Recognition of an anti-anti-sigma factor by a minibinder

A threonine at the end of a helix lies in the middle of the binding site on this target, an anti-anti-sigma factor from Streptomycetaceae. It offers a partner both a side chain to rest against and a backbone open to hydrogen bonding. Leucines, valines and an isoleucine form a nonpolar surface around it, bordered by arginines. The binder is a 72-residue miniprotein. All structures and binding effects described here are computed, and only experiment could confirm them.

Target sequence: MASVEFGNDGVAAGVYYSEQYGAVWIIALHGEFDLDSLRVVQEVTARVLATFDGPLVFDLAMVSFCDSALLNHLVRTAAGRRTALAHPSAAVRRLLRITGAEAVFSPYEDLVNPTADPDQ

Starting binder sequence: MKTITIRAYEEEGIPILQFLEDGKLVKVLILNEAGKKLVEEKGLKFLDVDNAPEKVITKEEAEKLIKEIQNQ

Here is the predicted structure of the unmutated complex.
């Protein structure tokens, strides 16, 4: 199993924690990404997608560097599931802007408030 | 036949290649000079994002292009 089995004390590179928070599932990322840490993120994401039907949030508060492989994982995830990014650094925000990837992510508020206007 | 739209532009001096499937962004590459030239050989110019040219290619062609770029 992915990082959830580690708990906070046994944090694996790539995923700090993974848990449901209300209507969304939060996958908090951390550390420097290489092939091994990206593989962990991919495995955790795949497990969440297989067992949870709601939107995903990637929390990037602990991520100071996002390479193209991580970026493309986030983009690919958003193509198949409503996905938001939380707390991207200035460098990550710039990467999202120049690559056009910013547009594929939903605002966090829209996901945690899945009112998607039930008033309608 | 599965197709991919590739879209090329330059932002802040950085050449970008986007891959779209059914109108959705599915992959992005940030190119060095060699990768930029490979894409130009496919007939795309790197203009600003508002004027980015597109080209429809097969999924197989897209995979080959990605490998060629990543081998630079």
């Amino acid at each position: 199993m992915a990082s959830v089995e580690f708990g906070n004390d046994g944090v694996a590179a790539g995923v700090y924690y993974s848990e449901q928070y209300g209507a969304v599932w939060i996958i908090a990322l951390h550390g420097e990404f290489d092939l091994d840490s990206l593989r962990v993120v991919q495995e955790v994401t795949a497990r969440v997608l297989a067992t949870f039907d709601g939107p995903l949030v990637f929390d990037l508060a602990m991520v100071s560097f996002c390479d193209s492989a991580l970026l493309n994982h986030l983009v690919r995830t958003a193509a198949g599931r409503r996905t938001a990014l939380a707390h991207p650094s200035a460098a990550v925000r710039r990467l999202l802007r120049i690559t056009g990837a910013e547009a594929v992510f939903s605002p966090y508020e829209d996901l945690v408030n899945p009112t998607a206007d039930p008033d309608q | 036949m599965k197709t991919i739209t590739i879209r090329a532009y330059e932002e802040e001096g950085i050449p970008i290649l986007q891959f779209l499937e059914d109108g959705k962004l599915v992959k992005v590459l940030i190119l060095n000079e060699a990768g930029k030239k490979l894409v130009e050989e496919k007939g795309l110019k790197f203009l600003d994002v508002d004027n980015a040219p597109e080209k429809v290619i097969t999924k197989e062609e897209a995979e080959k292009l990605i490998k060629e770029i990543q081998n630079q």

The starting design meets the target with three strands. Binder Y9, on the first, hydrogen bonds to the backbone of target I98, T99 and G100, while E11 leans on target I98. In the following loop, E12 forms salt bridges with target R94 and R97. The second strand brings I16 and Q18 up to target T99, and the third lays L25, V28 and I30 across the nonpolar surface. Each candidate is made from the current lead, the best design so far, and judged against it.

K42Y is predicted to strengthen binding to the target. The position lies in the binder's first helix, and neither lysine nor tyrosine keeps up any contact with the target, so the contacts do not explain the gain. This candidate becomes the current lead.

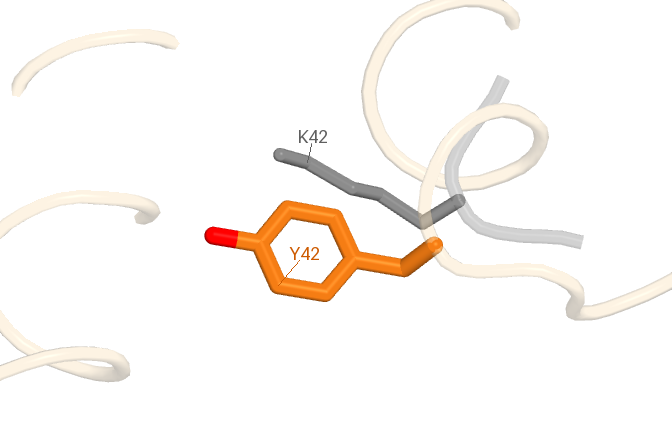
Binder edit K42Y, with the old side chain in gray and the new in orange; target residues, blue in the close-ups, are too distant to appear here. Each close-up shows one of several predicted models, with close polar atoms joined by dashes; the text follows the consensus of the predictions, so the two can differ.

Grafting Y9L onto the current lead leaves its modelled grip on the target about the same. The tyrosine's hydrogen bonds to the backbone of target I98, T99 and G100 disappear, and leucine only grazes I98. Those bonds appear dispensable, at least when a sizeable nonpolar residue takes the tyrosine's place on the first strand. The lead keeps Y9.

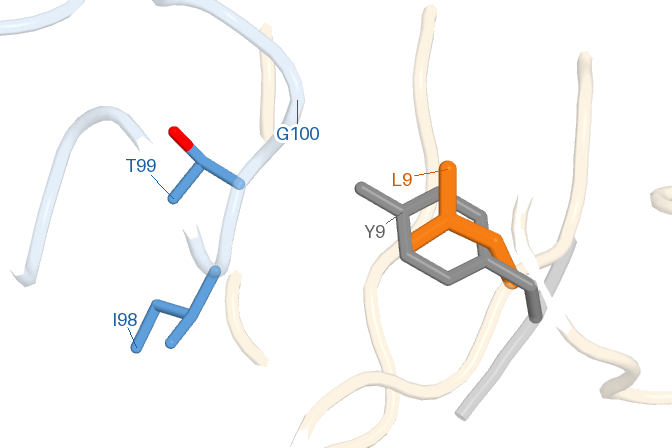
Binder edit Y9L beside target I98, T99 and G100.

The candidate carrying K24Y is computed to destabilize binding. On the third strand, lysine hydrogen bonds to the backbone of target A79, whereas tyrosine hardly reaches that residue. A flexible chain tipped with an amine probably finds a backbone carbonyl more easily than a rigid ring can. K24 stays.

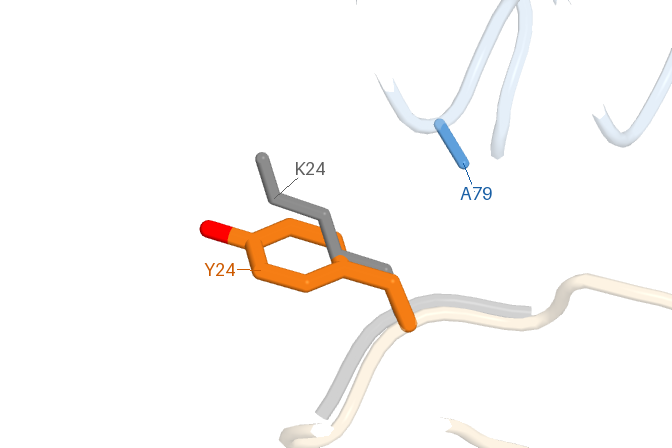
Binder edit K24Y beside target A79.

With V26W/K27Y, the predicted complex is tighter than with the current lead. The original valine and lysine, both on the third strand, only skim the target around N72, V75, R76 and A79. Now W26 lies against target R76 and Y27 against target N72. Elsewhere, binder I30 gains contact with target L95, and binder Y9 loses its bond to target G100. Aromatic rings offer broad faces to the flat ends of arginine and asparagine, which may account for the gain, although this candidate cannot divide the credit between them. Both edits are carried forward.

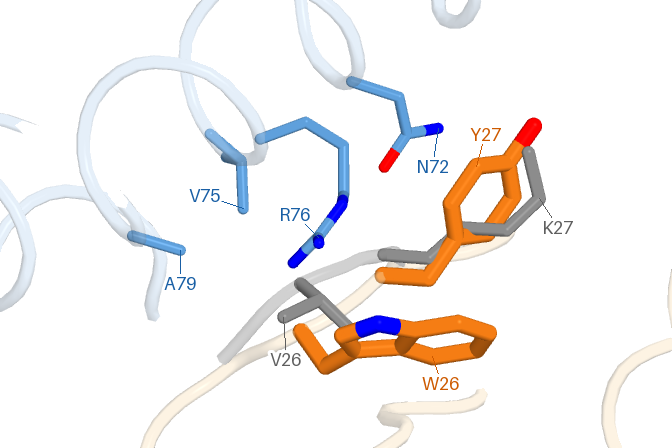
Binder edits V26W/K27Y with target N72, V75, R76 and A79.

The expected effect of I14L/I16V on binding is roughly neutral. On the second strand, L14 rests on target I98 just as isoleucine does. The shorter V16 gives up firm contact with target T99 and merely brushes it and I98, while binder I30 slips away from target L95. The interface seems to tolerate this modest reshaping of nonpolar side chains, but neither edit is adopted.

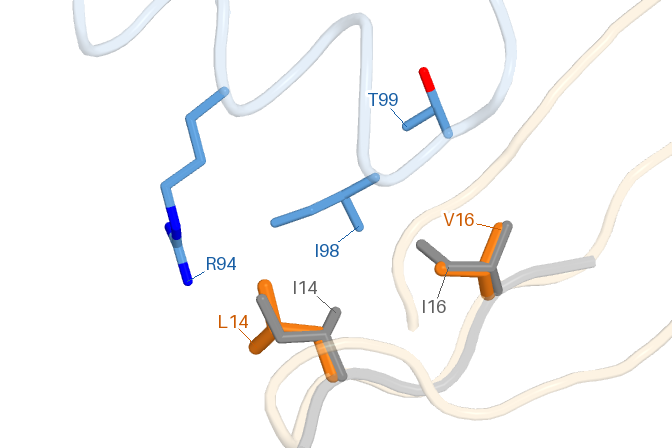
Binder edits I14L/I16V with target R94, I98 and T99.

With E40L on the binder, predicted affinity about matches that of the current lead. Neither the glutamate nor the leucine at this position in the first helix has a lasting contact with the target, which is consistent with the lack of effect. The lead is unchanged.

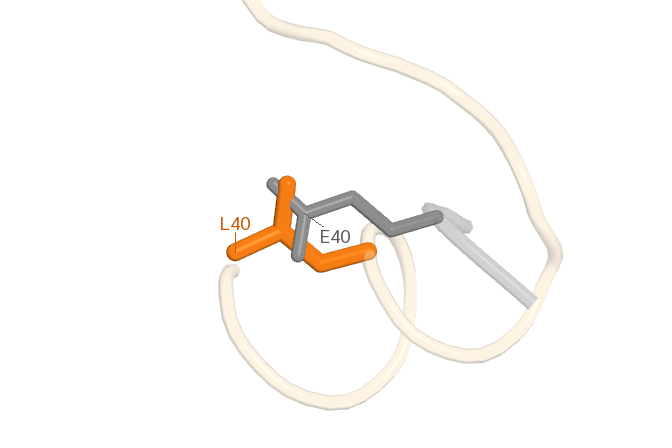
Binder edit E40L, with no target residue near enough to be drawn.

Q18L/Y27A leaves computed binding essentially unchanged. Leucine cannot make the glutamine's hydrogen bond from the second strand to the backbone of target T99, and it scarcely meets that residue. Alanine loses the tyrosine's contact with target N72 and sits against R76 instead. Meanwhile, binder V28 gains contact with target V75, and binder I30 meets target L71 and forms a backbone hydrogen bond to target S68. These gains may offset the losses, so neither edit can be assumed harmless alone. The lead retains Q18 and Y27.

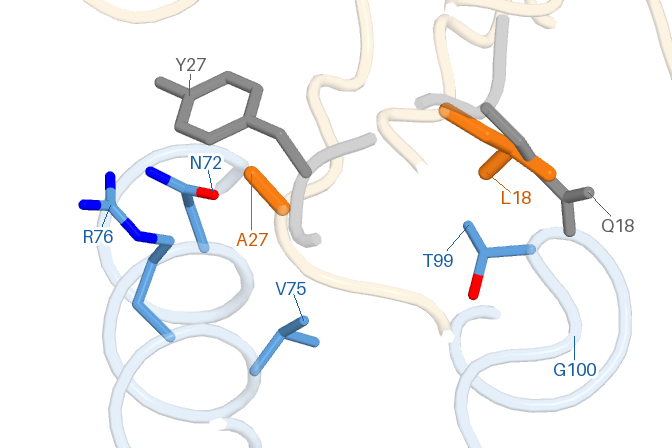
Binder edits Q18L/Y27A with target N72, V75, R76, T99 and G100.

Adding L29F to the current lead improves its predicted grip on the target. Leucine at this third-strand position has no persistent contact, but phenylalanine reaches target S68. Next to it, the backbone of binder I30 gains a hydrogen bond to the same serine, while binder Y27 settles against target R76 and binder E12 against target R94. The larger ring plausibly helps to seat the strand as well as adding surface of its own. F29 joins the lead.

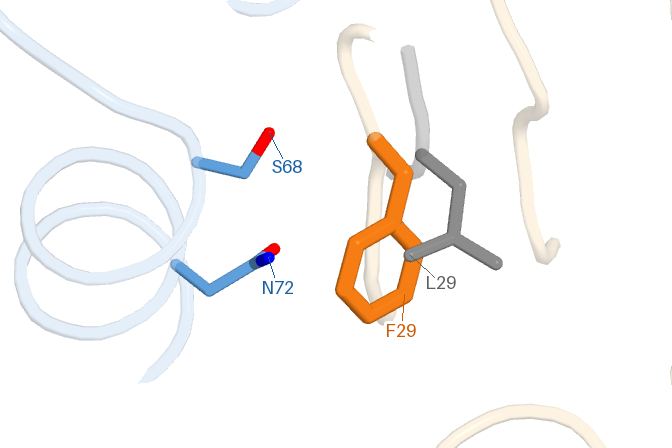
Binder edit L29F with target S68 and N72.

The reversion W26V is computed to be strongly destabilizing for binding. Tryptophan lies against target R76 and hydrogen bonds to it through the binder backbone. Valine does neither, making only glancing contact with target V75 and R76, and binder L25 also loses its hold on V75. Because this candidate isolates one half of the earlier aromatic pair, it shows that the prediction for the current lead depends heavily on W26, which is kept.

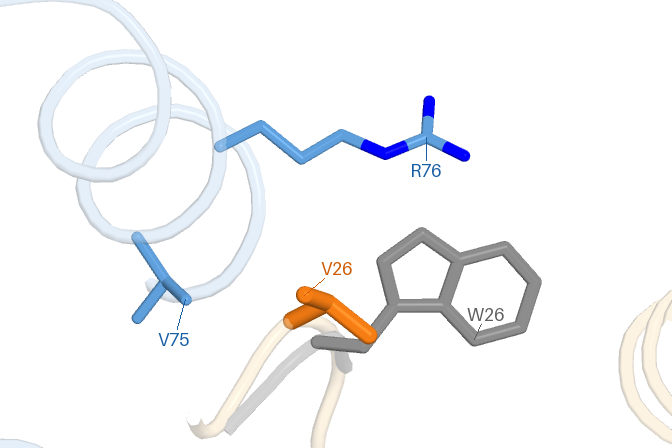
Binder edit W26V with target V75 and R76.

The complex bearing E12G is expected to be about as tight as that of the current lead. Glycine removes the loop's salt bridges to target R94 and R97, leaving only a faint touch on R94. Salt bridges at the rim of an interface often yield little net energy because water solvates the separated charges well, and that may be the case here. E12 remains.

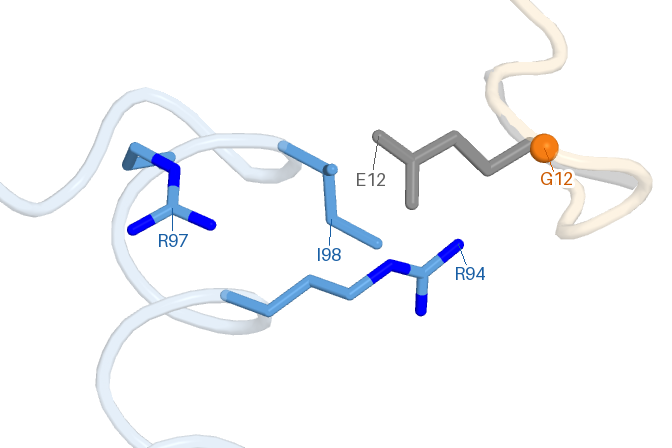
Binder edit E12G with target R94, R97 and I98.

Judged against the current lead, the modelled effect of Y27M is about neutral. Methionine covers the same target residues as tyrosine, N72 and R76. An aromatic ring therefore seems unnecessary at binder position 27, where a flexible, uncharged chain can supply similar contact. The lead keeps its tyrosine.

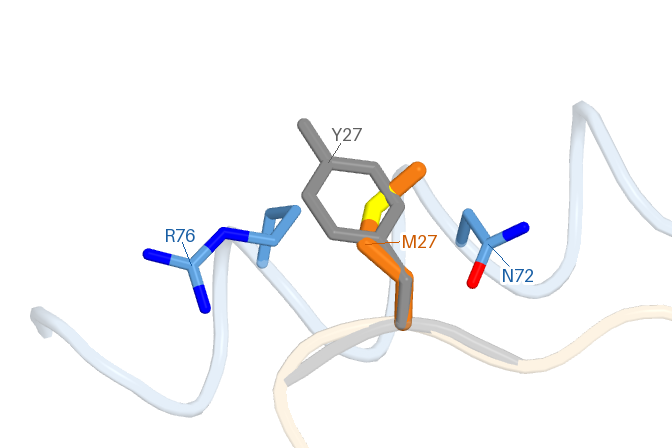
Binder edit Y27M with target N72 and R76.

With W26I, predicted affinity falls far below that of the current lead. Like valine, isoleucine only skims target V75 and R76, and both the close contact with R76 and the backbone hydrogen bond to it vanish. Hydrophobicity alone is apparently insufficient: these branched side chains lack the reach and the flat, electron-rich face that suit tryptophan to an arginine. The edit is discarded.

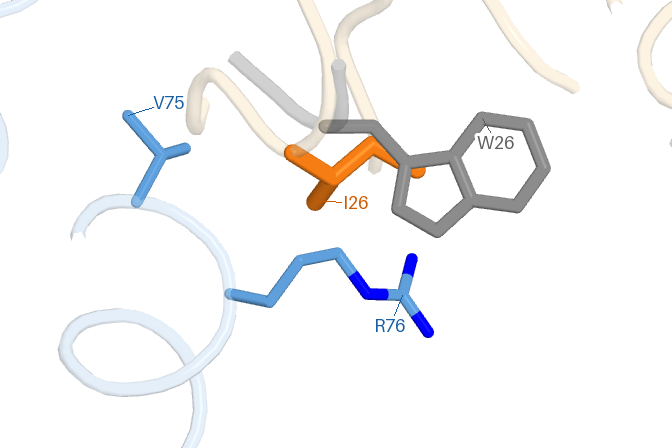
Binder edit W26I with target V75 and R76.

I30Y is predicted to leave binding much as it is. Tyrosine preserves this third-strand position's contact with target L95 and its backbone hydrogen bond to target S68. It leaves target T99, but lies against D67 and S68 and hydrogen bonds to the backbone of C66. The new contacts may simply repay the lost one and the cost of taking polar groups out of water. I30 stays in the lead.

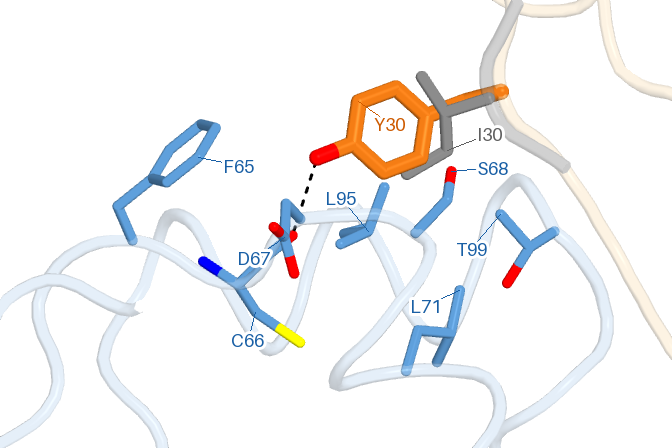
Binder edit I30Y with target C66, D67, S68, L95 and T99 among the surrounding residues.

Grafting E12K/I30E onto the current lead loosens its computed grip. Lysine replaces the loop's salt bridges with a positive charge close to target R94. Glutamate at position 30 still meets target L95 but loses the contact with T99 and the backbone bond to S68. Binder W26 also loses its backbone bond to target R76, although binder Y9 gains contact with target I98. Charge repulsion and a carboxylate placed against a nonpolar surface are both plausible costs, and their shares cannot be separated. Neither edit is kept.

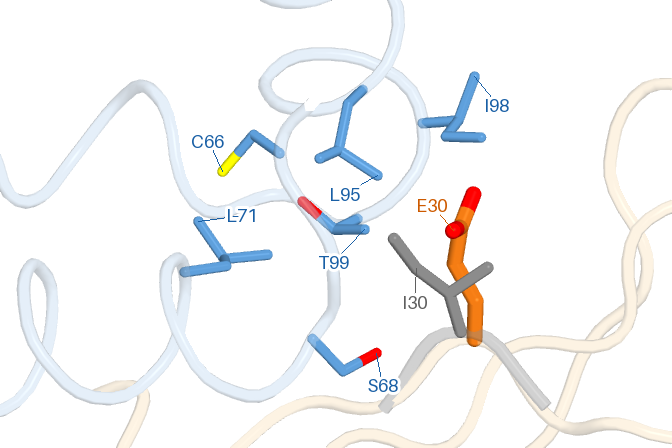
Binder edit I30E with target C66, S68, L71, L95, I98 and T99.

The candidate carrying Y27E is predicted to destabilize binding severely. Glutamate stays against target N72, adds a hydrogen bond to it, and trades the tyrosine's packing against target R76 for a salt bridge. Binder E12 no longer rests on target R94. These mostly favorable-looking contacts do not readily explain so large a loss. Since methionine is tolerated here, as is alanine alongside Q18L, one inference is that stripping water from the carboxylate costs more than its new bonds return. Y27 is retained.

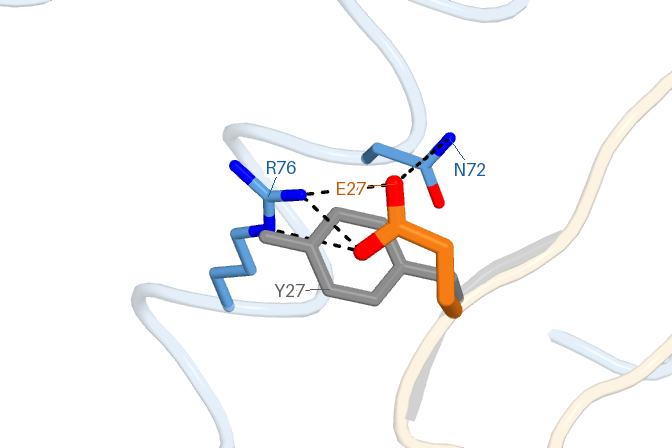
Binder edit Y27E with target N72 and R76.

With Y9A, the modelled complex is looser than with the current lead. Alanine loses the hydrogen bonds to the backbone of target I98 and T99 and keeps no regular contact with the target. Leucine also lacks those bonds yet is tolerated, albeit in an earlier lead, so the loss of bulk may matter more than the loss of the hydroxyl. The lead keeps Y9.

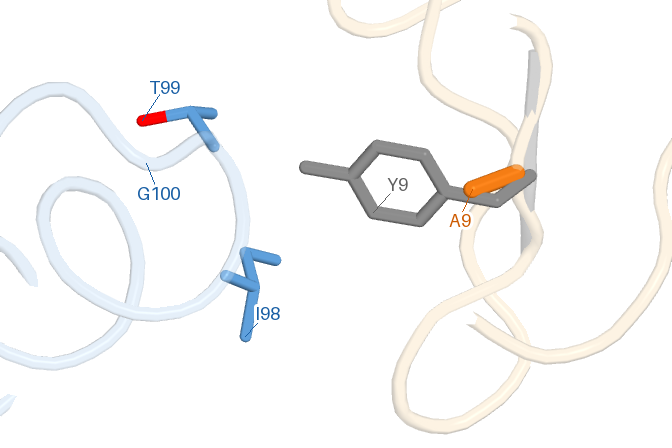
Binder edit Y9A with target I98, T99 and G100.

The computed effect of V28N on binding is a large reduction. Valine, in the middle of the third strand, fits against target L71 and T99. Asparagine keeps the L71 contact and the backbone hydrogen bond to target N72, but replaces the packing against T99 with a hydrogen bond to that residue's backbone. Binder Y9 loses its own bond to T99. The likely problem is a polar amide in a largely nonpolar seat, whose new hydrogen bond comes at the expense of an existing one. V28 stays.

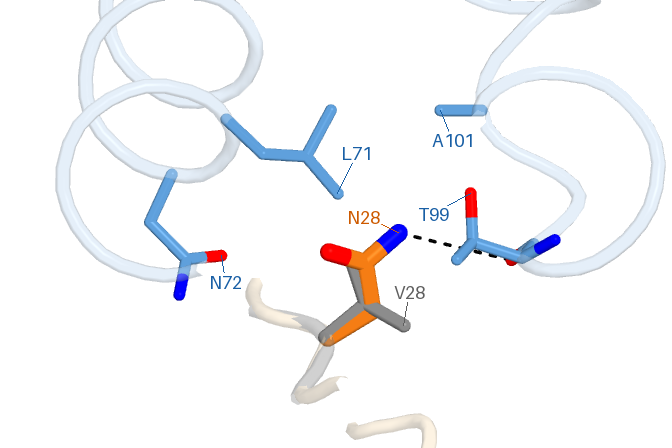
Binder edit V28N with target L71, N72, T99 and A101.

The best design overall carries V26W/K27Y/L29F/K42Y. It is predicted to bind far better than the starting design, and its interface is modelled with confidence.

Final binder sequence: MKTITIRAYEEEGIPILQFLEDGKLWYVFILNEAGKKLVEEYGLKFLDVDNAPEKVITKEEAEKLIKEIQNQ

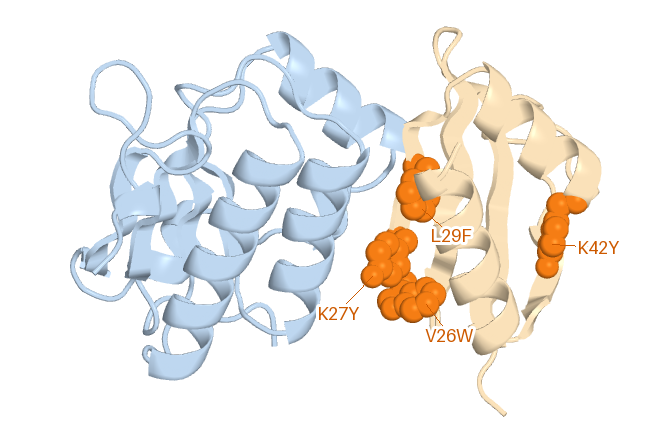
The whole final complex, with the target in pale blue, the binder in pale orange and the side chains that differ from the start as orange spheres.

The predictions favor a binder whose third strand lies closely along the target helix running from S68 to R76, with binder backbone hydrogen bonds to S68, N72 and R76. The clearest preferences are tryptophan at binder position 26, against target R76, and a compact nonpolar valine at 28, against target L71 and T99. Phenylalanine is favored over leucine at 29, and position 27 accepts an uncharged side chain such as tyrosine or methionine. On either side, binder L25 covers target V75, A101 and V104, while position 30 meets target L95 with either isoleucine or tyrosine.

Beyond this stretch, the predictions favor a bulky residue at binder position 9 and, for no reason visible in the contacts, tyrosine at 42. Lysine is preferred to tyrosine at 24, although its bond to target A79 is absent from the final interface. The salt bridges of binder E12 appear optional. The edits to avoid are branched aliphatic residues at 26, a negative charge at 27, a polar amide at 28, alanine at 9, and lysine at 12 combined with glutamate at 30. On this surface, the predictions reward well-fitted, uncharged contact more reliably than an added side-chain hydrogen bond or salt bridge.